# Mutating a nanobody against a DNA-directed RNA polymerase subunit

The target was a DNA-directed RNA polymerase subunit from Mesangiospermae.

Target sequence: MFYLSLIEHNLPVPPHLLNRPLRDAIKEELERLFLDKVISNLGLCISVYDIQSIEGGFIFPGDGSSTYKVVFRLVMFRPFVGEILSGRIEKSNADGLRLSLGFFNDIYVPVHLLQQPCKLGPGDIWIWQHECGELTLDLKEEVHFRVADIRYPSIPIEQKEDAEPFAPMEIIVSHDSFNMPYLNNSCVSTLYYIISFYPFLLFRS

Starting nanobody, numbered sequentially along the chain: EVQLVESGGGLVQAGGSLRLSCVASGITIKTHLLAWYRQPPGNERDWVATIYQSNTLEADSVKGRFTVSRDNAKNTLYLQMNSLEPEDTATYYCWDHNNRIWGQGTLVTVSS

Backbone model:
Amino acid sequence: MFYLSLIEHNLPVPPHLLNRPLRDAIKEELERLFLDKVISNLGLCISVYDIQSIEGGFIFPGDGSSTYKVVFRLVMFRPFVGEILSGRIEKSNADGLRLSLGFFNDIYVPVHLLQQPCKLGPGDIWIWQHECGELTLDLKEEVHFRVADIRYPSIPIEQKEDAEPFAPMEIIVSHDSFNMPYLNNSCVSTLYYIISFYPFLLFRS
Amino acid sequence: EVQLVESGGGLVQAGGSLRLSCVASGITIKTHLLAWYRQPPGNERDWVATIYQSNTLEADSVKGRFTVSRDNAKNTLYLQMNSLEPEDTATYYCWDHNNRIWGQGTLVTVSS
């Protein structure tokens, strides 16, 4: 899920930052460019780890910026396919679920990757139809999911006013009931858990 | 009010151990992306370790010596620091990436 990525980048540094030690100015500029940004095929940058080398210092006419060839490492967030994570249901509709980790929100469960069998219930809330009973996938509930695919869509040429916001990294996931320990073993175990922790549910039906 | 409060810093001889704690209040840290950073005297803040759910990553300079962990029941983030070196002298900060909040810091001084 987390890893270090080694990057070489030609970094222009504005003149007003050059009144500081060079390494500090470069680190600040790297943070401005990369921190909390998605880098295509690398993931989300959550920190600048280190600067391994700084070369150059060419001054371009016009704006006085100095350009440096910088080799540095970033701490990246990118789950791998098959990895199991937990997230909170933030959106539910006929197309599936959108989940959130808090720091990253472009996580989607398409309908065909919901735990089967399932149906869309009242209020666009999905219902998992387990053989021992029905469980709703309520908003704000924490769920376990398995990463199926990670996509880096191309930047749209033109975007309409009412279009969905552009997501530079999309994580496609399946709902994974294997990581609900009280549901993994048998219908009898699931029923006893429901009765033991949610006794009021028996009087609703 | 959301707060992070570090503790456990102090003076230790080289080769010694310390455990830092970061107690969170006003939030539940169970599902948060958490990190430790350190600021050596006269330097900028450097990343040390990250934890999210069951996944951790430590900086190369501390790997094998430092271990990041958390106790969800106590709502507390930990940094176990073993085999301390004078180069580990810094103010250590915890960071909650979800809320973009720093703790106040705890000073660790490693003497030779």
């Amino acid at each position: 899920m987390f890893y270090l990525s080694l990057i070489e980048h030609n970094l222009p540094v504005p003149p007003h930052l050059l009144n500081r030690p060079l390494r500090d100015a470069i680190k600040e500029e790297l943070e401005r460019l990369f921190l909390d940004k998605v880098i295509s095929n690398l993931g989300l940058c959550i920190s600048v780890y280190d600067i391994q080398s700084i070369e150059g210092g060419f001054i371009f006419p016009g704006d006085g910026s100095s350009t440096y060839k910088v080799v540095f490492r970033l701490v990246m967030f990118r789950p791998f396919v098959g990895e199991i994570l937990s997230g909170r249901i933030e959106k539910s509709n006929a197309d599936g679920l959108r989940l959130s980790l808090g720091f990253f929100n472009d996580i989607y469960v398409p309908v065909h990757l919901l735990q089967q069998p399932c149906k869309l219930g009242p209020g666009d809330i999905w219902i998992w139809q387990h053989e021992c009973g029905e469980l709703t996938l309520d908003l704000k509930e924490e769920v376990h999911f398995r990463v199926a695919d990670i996509r880096y869509p191309s930047i749209p040429i033109e975007q309409k006013e009412d279009a969905e916001p552009f997501a530079p990294m999309e994580i496609i996931v399946s709902h994974d009931s294997f990581n609900m320990p009280y549901l993994n073993n048998s219908c009898v175990s699931t029923l006893y858990y429901i009765i033991s922790f949610y006794p009021f549910l028996l009087f609703r039906s | 009010e959301v707060q992070l409060v570090e503790s456990g810093g102090g003076l230790v001889q080289a080769g010694g151990s310390l455990r830092l704690s970061c107690v969170a209040s006003g939030i539940t840290i169970k599902t948060h992306l958490l990190a430790w950073y350190r600021q050596p005297p006269g330097n900028e803040r450097d990343w040390v370790a990250t934890i999210y759910q069951s996944n951790t990553l430590e900086a190369d300079s501390v790997k094998g010596r430092f271990t990041v962990s958390r106790d969800n029941a106590k709502n507390t983030l930990y940094l176990q620091m073993n085999s301390l070196e004078p180069e580990d002298t810094a103010t250590y900060y915890c960071w909650d990436h979800n809320n973009r909040i720093w703790g106040q810091g705890t000073l660790v001084t490693v003497s030779s």

All structures and binding effects here are computed estimates that still need experimental confirmation.

## Step 1: Arg100Lys

For the Arg100Lys variant, the predicted affinity improved, making it the working design. Both residues at this CDR3 position formed a salt bridge with target Asp36, so that contact doesn't explain the gain. Elsewhere, binder Trp47 gained packing against target Leu4 and binder Asn55 a hydrogen bond to target Glu83, while binder Glu44 lost its salt bridge to target Arg20.

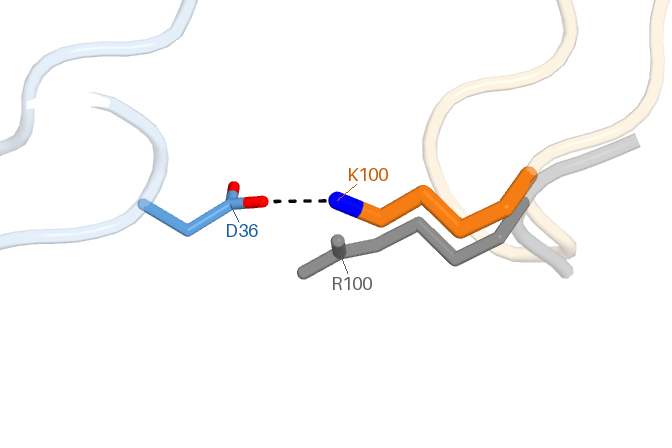
Arg100Lys beside target Asp36, with the old side chain gray, the new one orange and the target blue. Dashes in these pictures mark polar contacts in a single prediction; some don't hold up in repeat predictions, and the text doesn't count them.

## Step 2: Thr31Tyr

The Thr31Tyr variant was predicted to bind about as tightly as the working design and was not kept. In CDR1, threonine had only grazed target Leu101 and Glu142. Tyrosine reached target Arg88, but a net loss of hydrogen bonding elsewhere may have offset that.

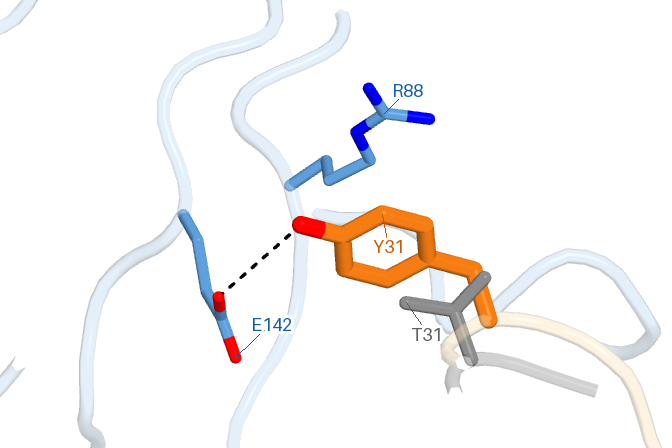
Thr31Tyr with target Arg88 and Glu142.

## Step 3: Ala59Ser

As modeled, Ala59Ser appeared to impair binding severely. Either residue at this CDR2 position rested against target Tyr49, though binder Leu57 lost contact with target Leu4. A hydroxyl may be costly to bury here, but the contacts hardly explain so large a drop.

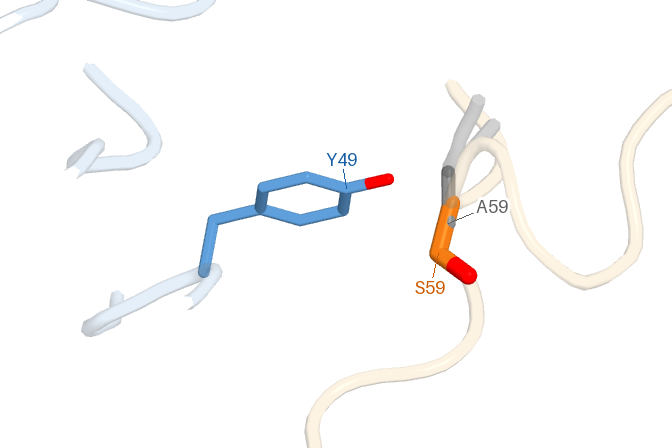
Ala59Ser beside target Tyr49.

## Step 4: Thr31Lys+Leu57Val

Taken together, Thr31Lys+Leu57Val appeared to strongly disfavor predicted binding. Lysine gained a hydrogen bond to target Ser86 and a salt bridge to target Glu142. In CDR2, leucine had spanned target Phe2, Tyr3 and Leu4, whereas the shorter valine reached only Phe2. Lost packing is a plausible cause, although neither mutation was tested alone.

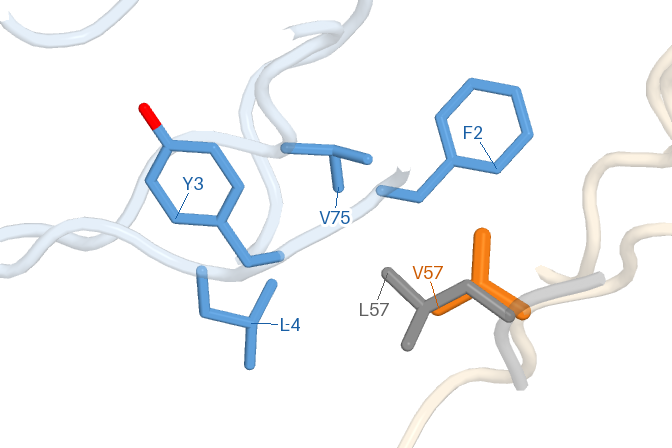
Leu57Val with target Phe2, Tyr3, Leu4 and Val75.

## Step 5: Tyr52Val+His97Asn

For Tyr52Val+His97Asn, the computed affinity declined sharply. In CDR2, valine kept tyrosine's contacts with target Met1, Phe2 and Phe103 but lost Leu101. In CDR3, asparagine gave up histidine's hydrogen bond to target Asp36 and its packing against target Ile46. Either smaller side chain could have left the interface underfilled.

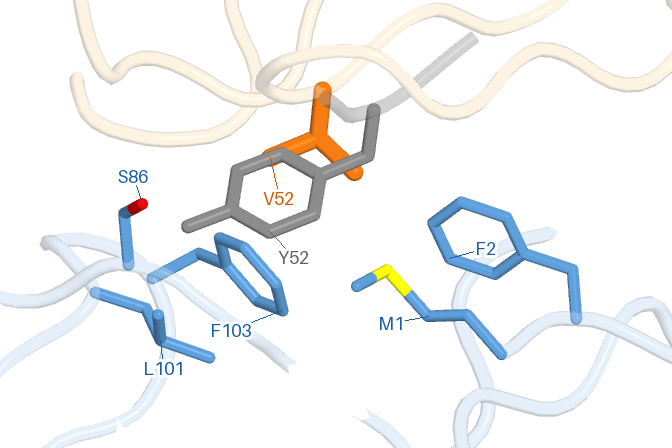
Tyr52Val among target Met1, Phe2, Leu101 and Phe103.

## Step 6: Gln53Val+His97Met

The Gln53Val+His97Met variant roughly matched the working design in predicted binding and was set aside. Valine in CDR2 lost glutamine's hydrogen bond to the backbone of target Ser86. Methionine lost the hydrogen bond to target Asp36 but lay against both Asp36 and Ile46. Alongside step 5, this hinted that packing at binder position 97 mattered more than hydrogen bonding.

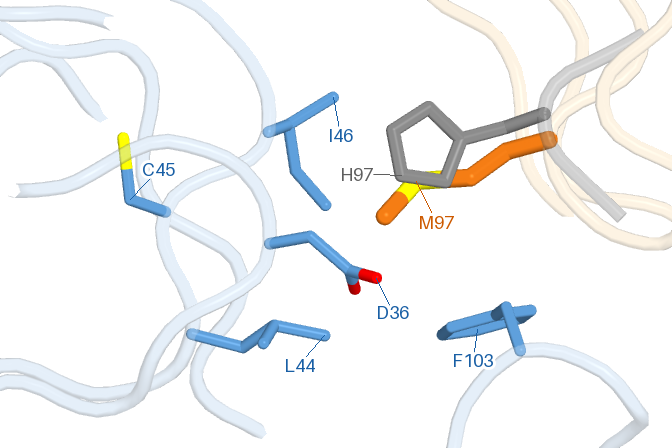
His97Met near target Asp36, Ile46 and Phe103.

## Step 7: Lys30Thr+Asn98Asp

In the model, Lys30Thr+Asn98Asp appeared to leave binding unaffected, and the working design stayed. Threonine in CDR1 gave up only a glancing contact with target Glu142. Aspartate in CDR3 still touched target Gly102 but lost Phe103 and the hydrogen bond to the Leu101 backbone. Binder Tyr52 bonded to that backbone instead, perhaps compensating.

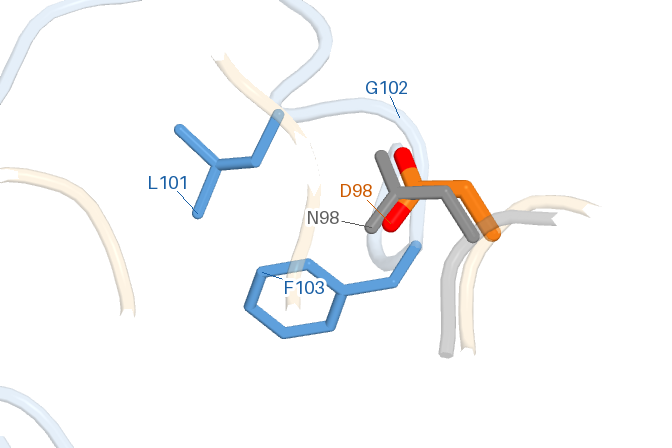
Asn98Asp with target Leu101, Gly102 and Phe103.

## Step 8: Tyr52Phe+Asn55Asp

As a pair, Tyr52Phe+Asn55Asp appeared to favor predicted binding, and both CDR2 mutations joined Arg100Lys in the working design. Phenylalanine traded target Met1 for Phe77 while keeping Phe2, Leu101 and Phe103, a greasy patch that may suit a ring without a hydroxyl.

Aspartate hydrogen-bonded to the backbone of target Met1 instead of to Glu83, whose like charge remained close. Binder Thr50 also gained packing against target Ile46, and binder Gln53 against target Leu85. This step could not separate the two mutations.

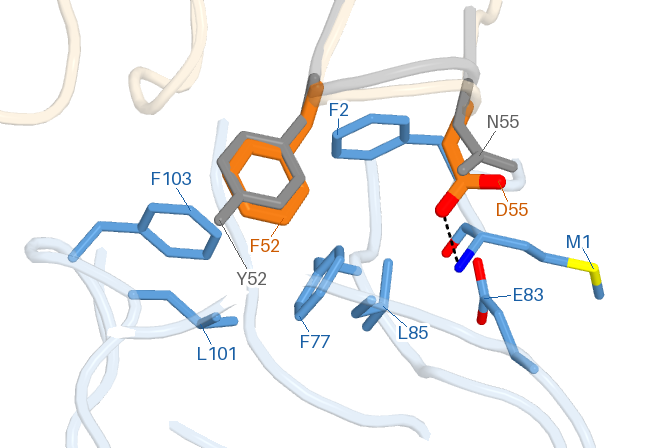
Tyr52Phe+Asn55Asp among target Met1, Phe2, Phe77, Glu83, Leu101 and Phe103.

## Step 9: Leu33Phe

For Leu33Phe, the predicted affinity fell steeply. Both residues at this CDR1 position touched target Phe2, Ile46 and Phe103. However, binder Trp47 lost target Leu4 and Ser47, and binder Thr50 lost target Ile46, suggesting that the larger ring wedged the neighboring surfaces apart.

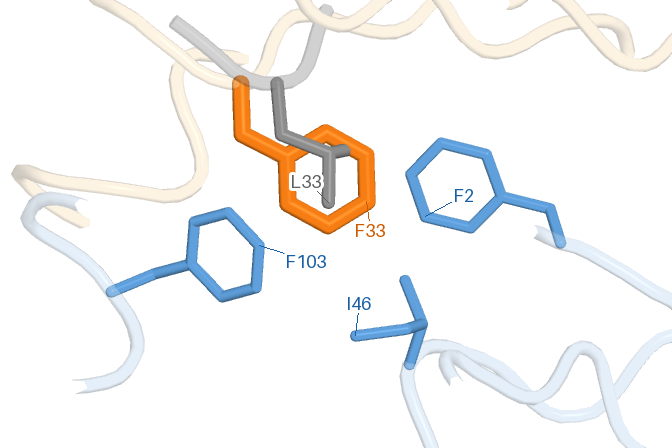
Leu33Phe against target Phe2, Ile46 and Phe103.

## Step 10: Leu33Gln+Phe52Leu

The Leu33Gln+Phe52Leu variant was predicted to bind far less tightly than the working design. It could not be placed reliably on the target, so its contacts are unknown. The original residues shared target Phe2 and Phe103, and making one polar while shrinking the other may have undermined that hydrophobic cluster.

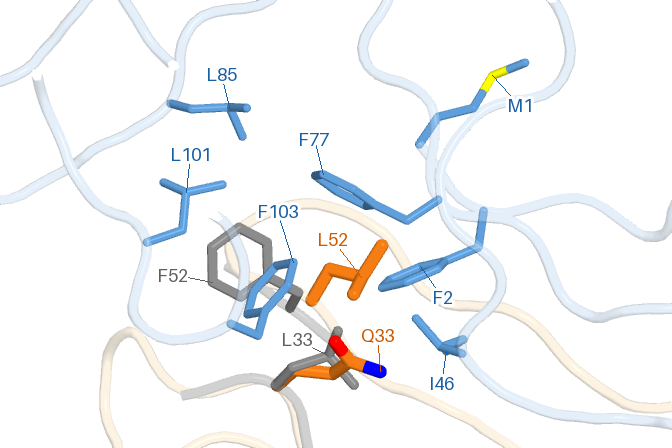
Leu33Gln+Phe52Leu laid onto the earlier design's pose, near target Phe2, Ile46, Phe77 and Phe103.

## Step 11: Lys30Val

When modeled, Lys30Val appeared to make little difference to binding and was not retained. Lysine had rested against target Phe200, while valine found no stable partner, so that contact seemed dispensable.

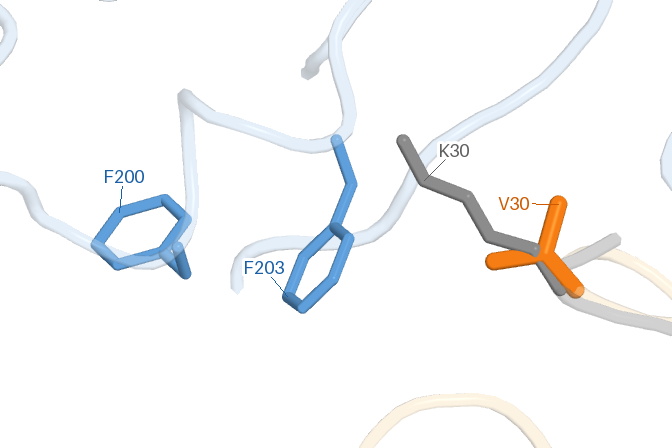
Lys30Val with target Phe200 and Phe203.

## Step 12: Lys30Ser+Asp55Asn

Together, Lys30Ser+Asp55Asn appeared neutral for predicted binding, so the working design stood. Serine lost target Phe200, and the restored asparagine bonded to target Glu83 again rather than the Met1 backbone. This pointed toward Tyr52Phe as the main contributor in step 8, though the accompanying Lys30Ser left some doubt.

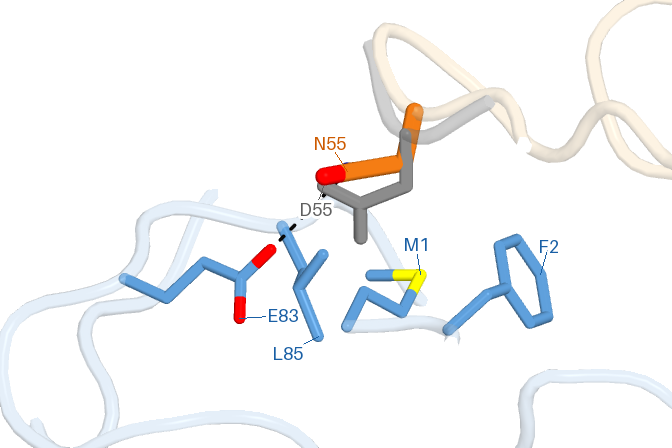
Asp55Asn with target Met1, Phe2, Glu83 and Leu85.

## Step 13: Leu33Asn

For Leu33Asn, the computed affinity declined. Asparagine kept leucine's contacts with target Phe2 and Phe103 but lost Ile46, and its amide probably suited this nonpolar patch poorly. With step 9, this suggested that both size and hydrophobicity mattered here.

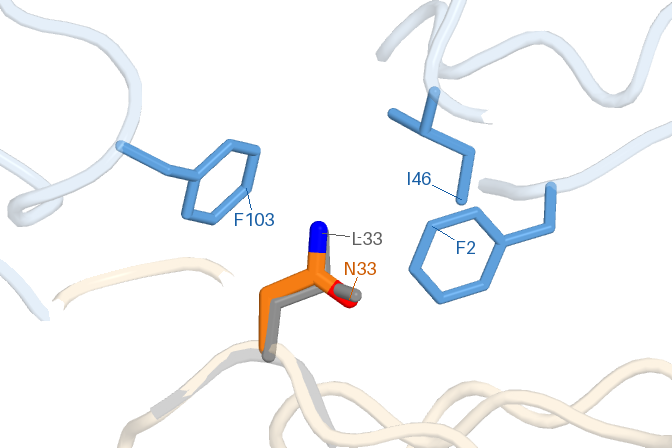
Leu33Asn beside target Phe2, Ile46 and Phe103.

## Step 14: Lys30Arg

The Lys30Arg variant was expected to bind about as tightly as the working design and was not adopted. It exchanged packing against target Phe200 for a salt bridge with target Glu142. Such bridges often add little when water competes for both charges.

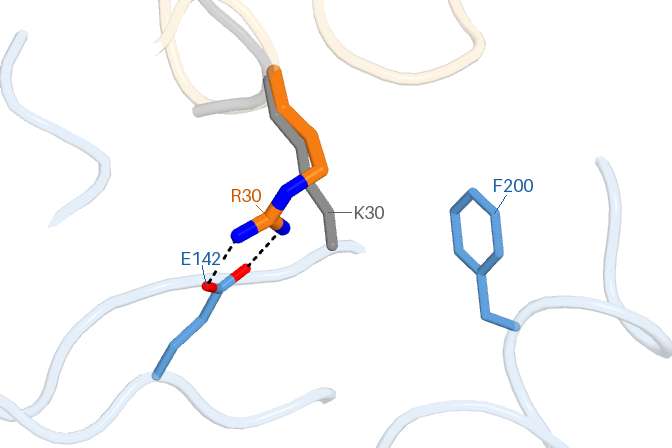
Lys30Arg with target Glu142 and Phe200.

## Step 15: Thr31Arg

As modeled, Thr31Arg appeared to leave binding unchanged, so threonine stayed. Where threonine had scarcely reached the target, arginine lay against target Arg88 and Glu142. Repulsion from Arg88 may have canceled the added contact.

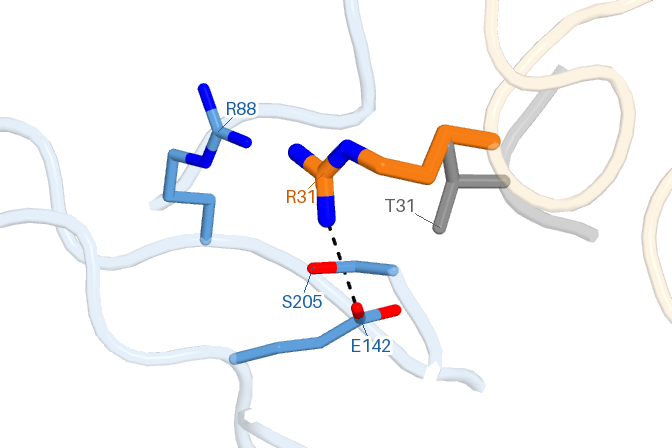
Thr31Arg near target Arg88, Glu142 and Ser205.

## Step 16: Thr50Arg

Taken on its own, Thr50Arg appeared to heavily disfavor predicted binding. This CDR2 threonine had touched target Phe2 and Ile46, and arginine kept only Phe2. In the binder's framework, Tyr37 lost its hydrogen bond to target Ser47, and Trp47 lost target Leu4 and Ser47. The site probably had no room for a long, charged side chain.

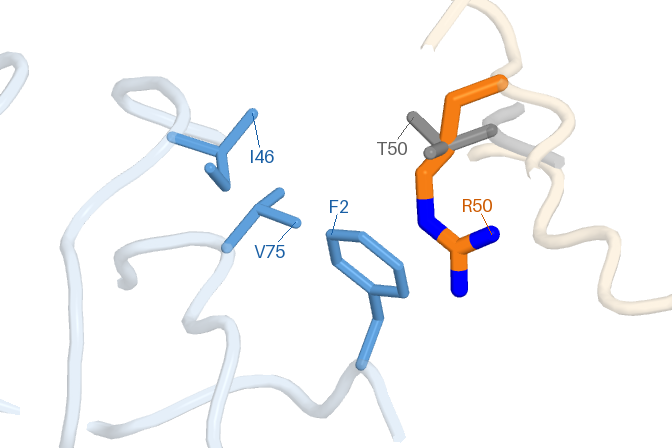
Thr50Arg with target Phe2, Ile46 and Val75.

## The final design: Tyr52Phe+Asn55Asp+Arg100Lys

The best design was the one from step 8. Its predicted binding was far better than the starting nanobody's, and its interface was modeled with confidence.

Final sequence: EVQLVESGGGLVQAGGSLRLSCVASGITIKTHLLAWYRQPPGNERDWVATIFQSDTLEADSVKGRFTVSRDNAKNTLYLQMNSLEPEDTATYYCWDHNNKIWGQGTLVTVSS

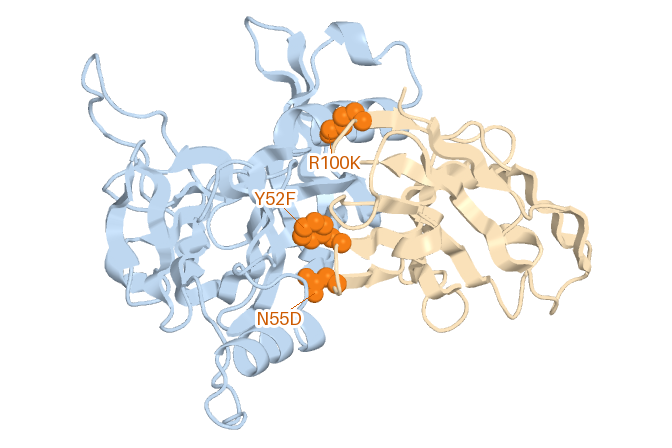
The final complex, with the target pale blue, the binder pale orange and the Tyr52Phe+Asn55Asp+Arg100Lys side chains as orange spheres.

## What this target wants from a binder

The predictions favored snug, largely nonpolar packing around target Phe2, Ile46 and Phe103. On the binder, that meant leucine at 33, a compact threonine at 50, an aromatic ring at 52 (probably best as phenylalanine) and a leucine at 57 long enough to reach target Tyr3 and Leu4. Alanine was preferred to serine at 59, against target Tyr49.

Around this core, the predictions favored lysine over arginine at binder position 100, opposite target Asp36. Histidine or methionine appeared acceptable at 97, and aspartate or asparagine at 55. Binder framework residues Tyr37, Asp46, Trp47 and Asp60 also made contacts but were never varied.

The changes to avoid were extra bulk or polarity at binder position 33, a long charged residue at 50 and a hydroxyl at 59. Shrinking 52, 57 or 97 also looked risky, though that evidence came only from paired mutations. New contacts from positions 30 and 31 brought no predicted gain.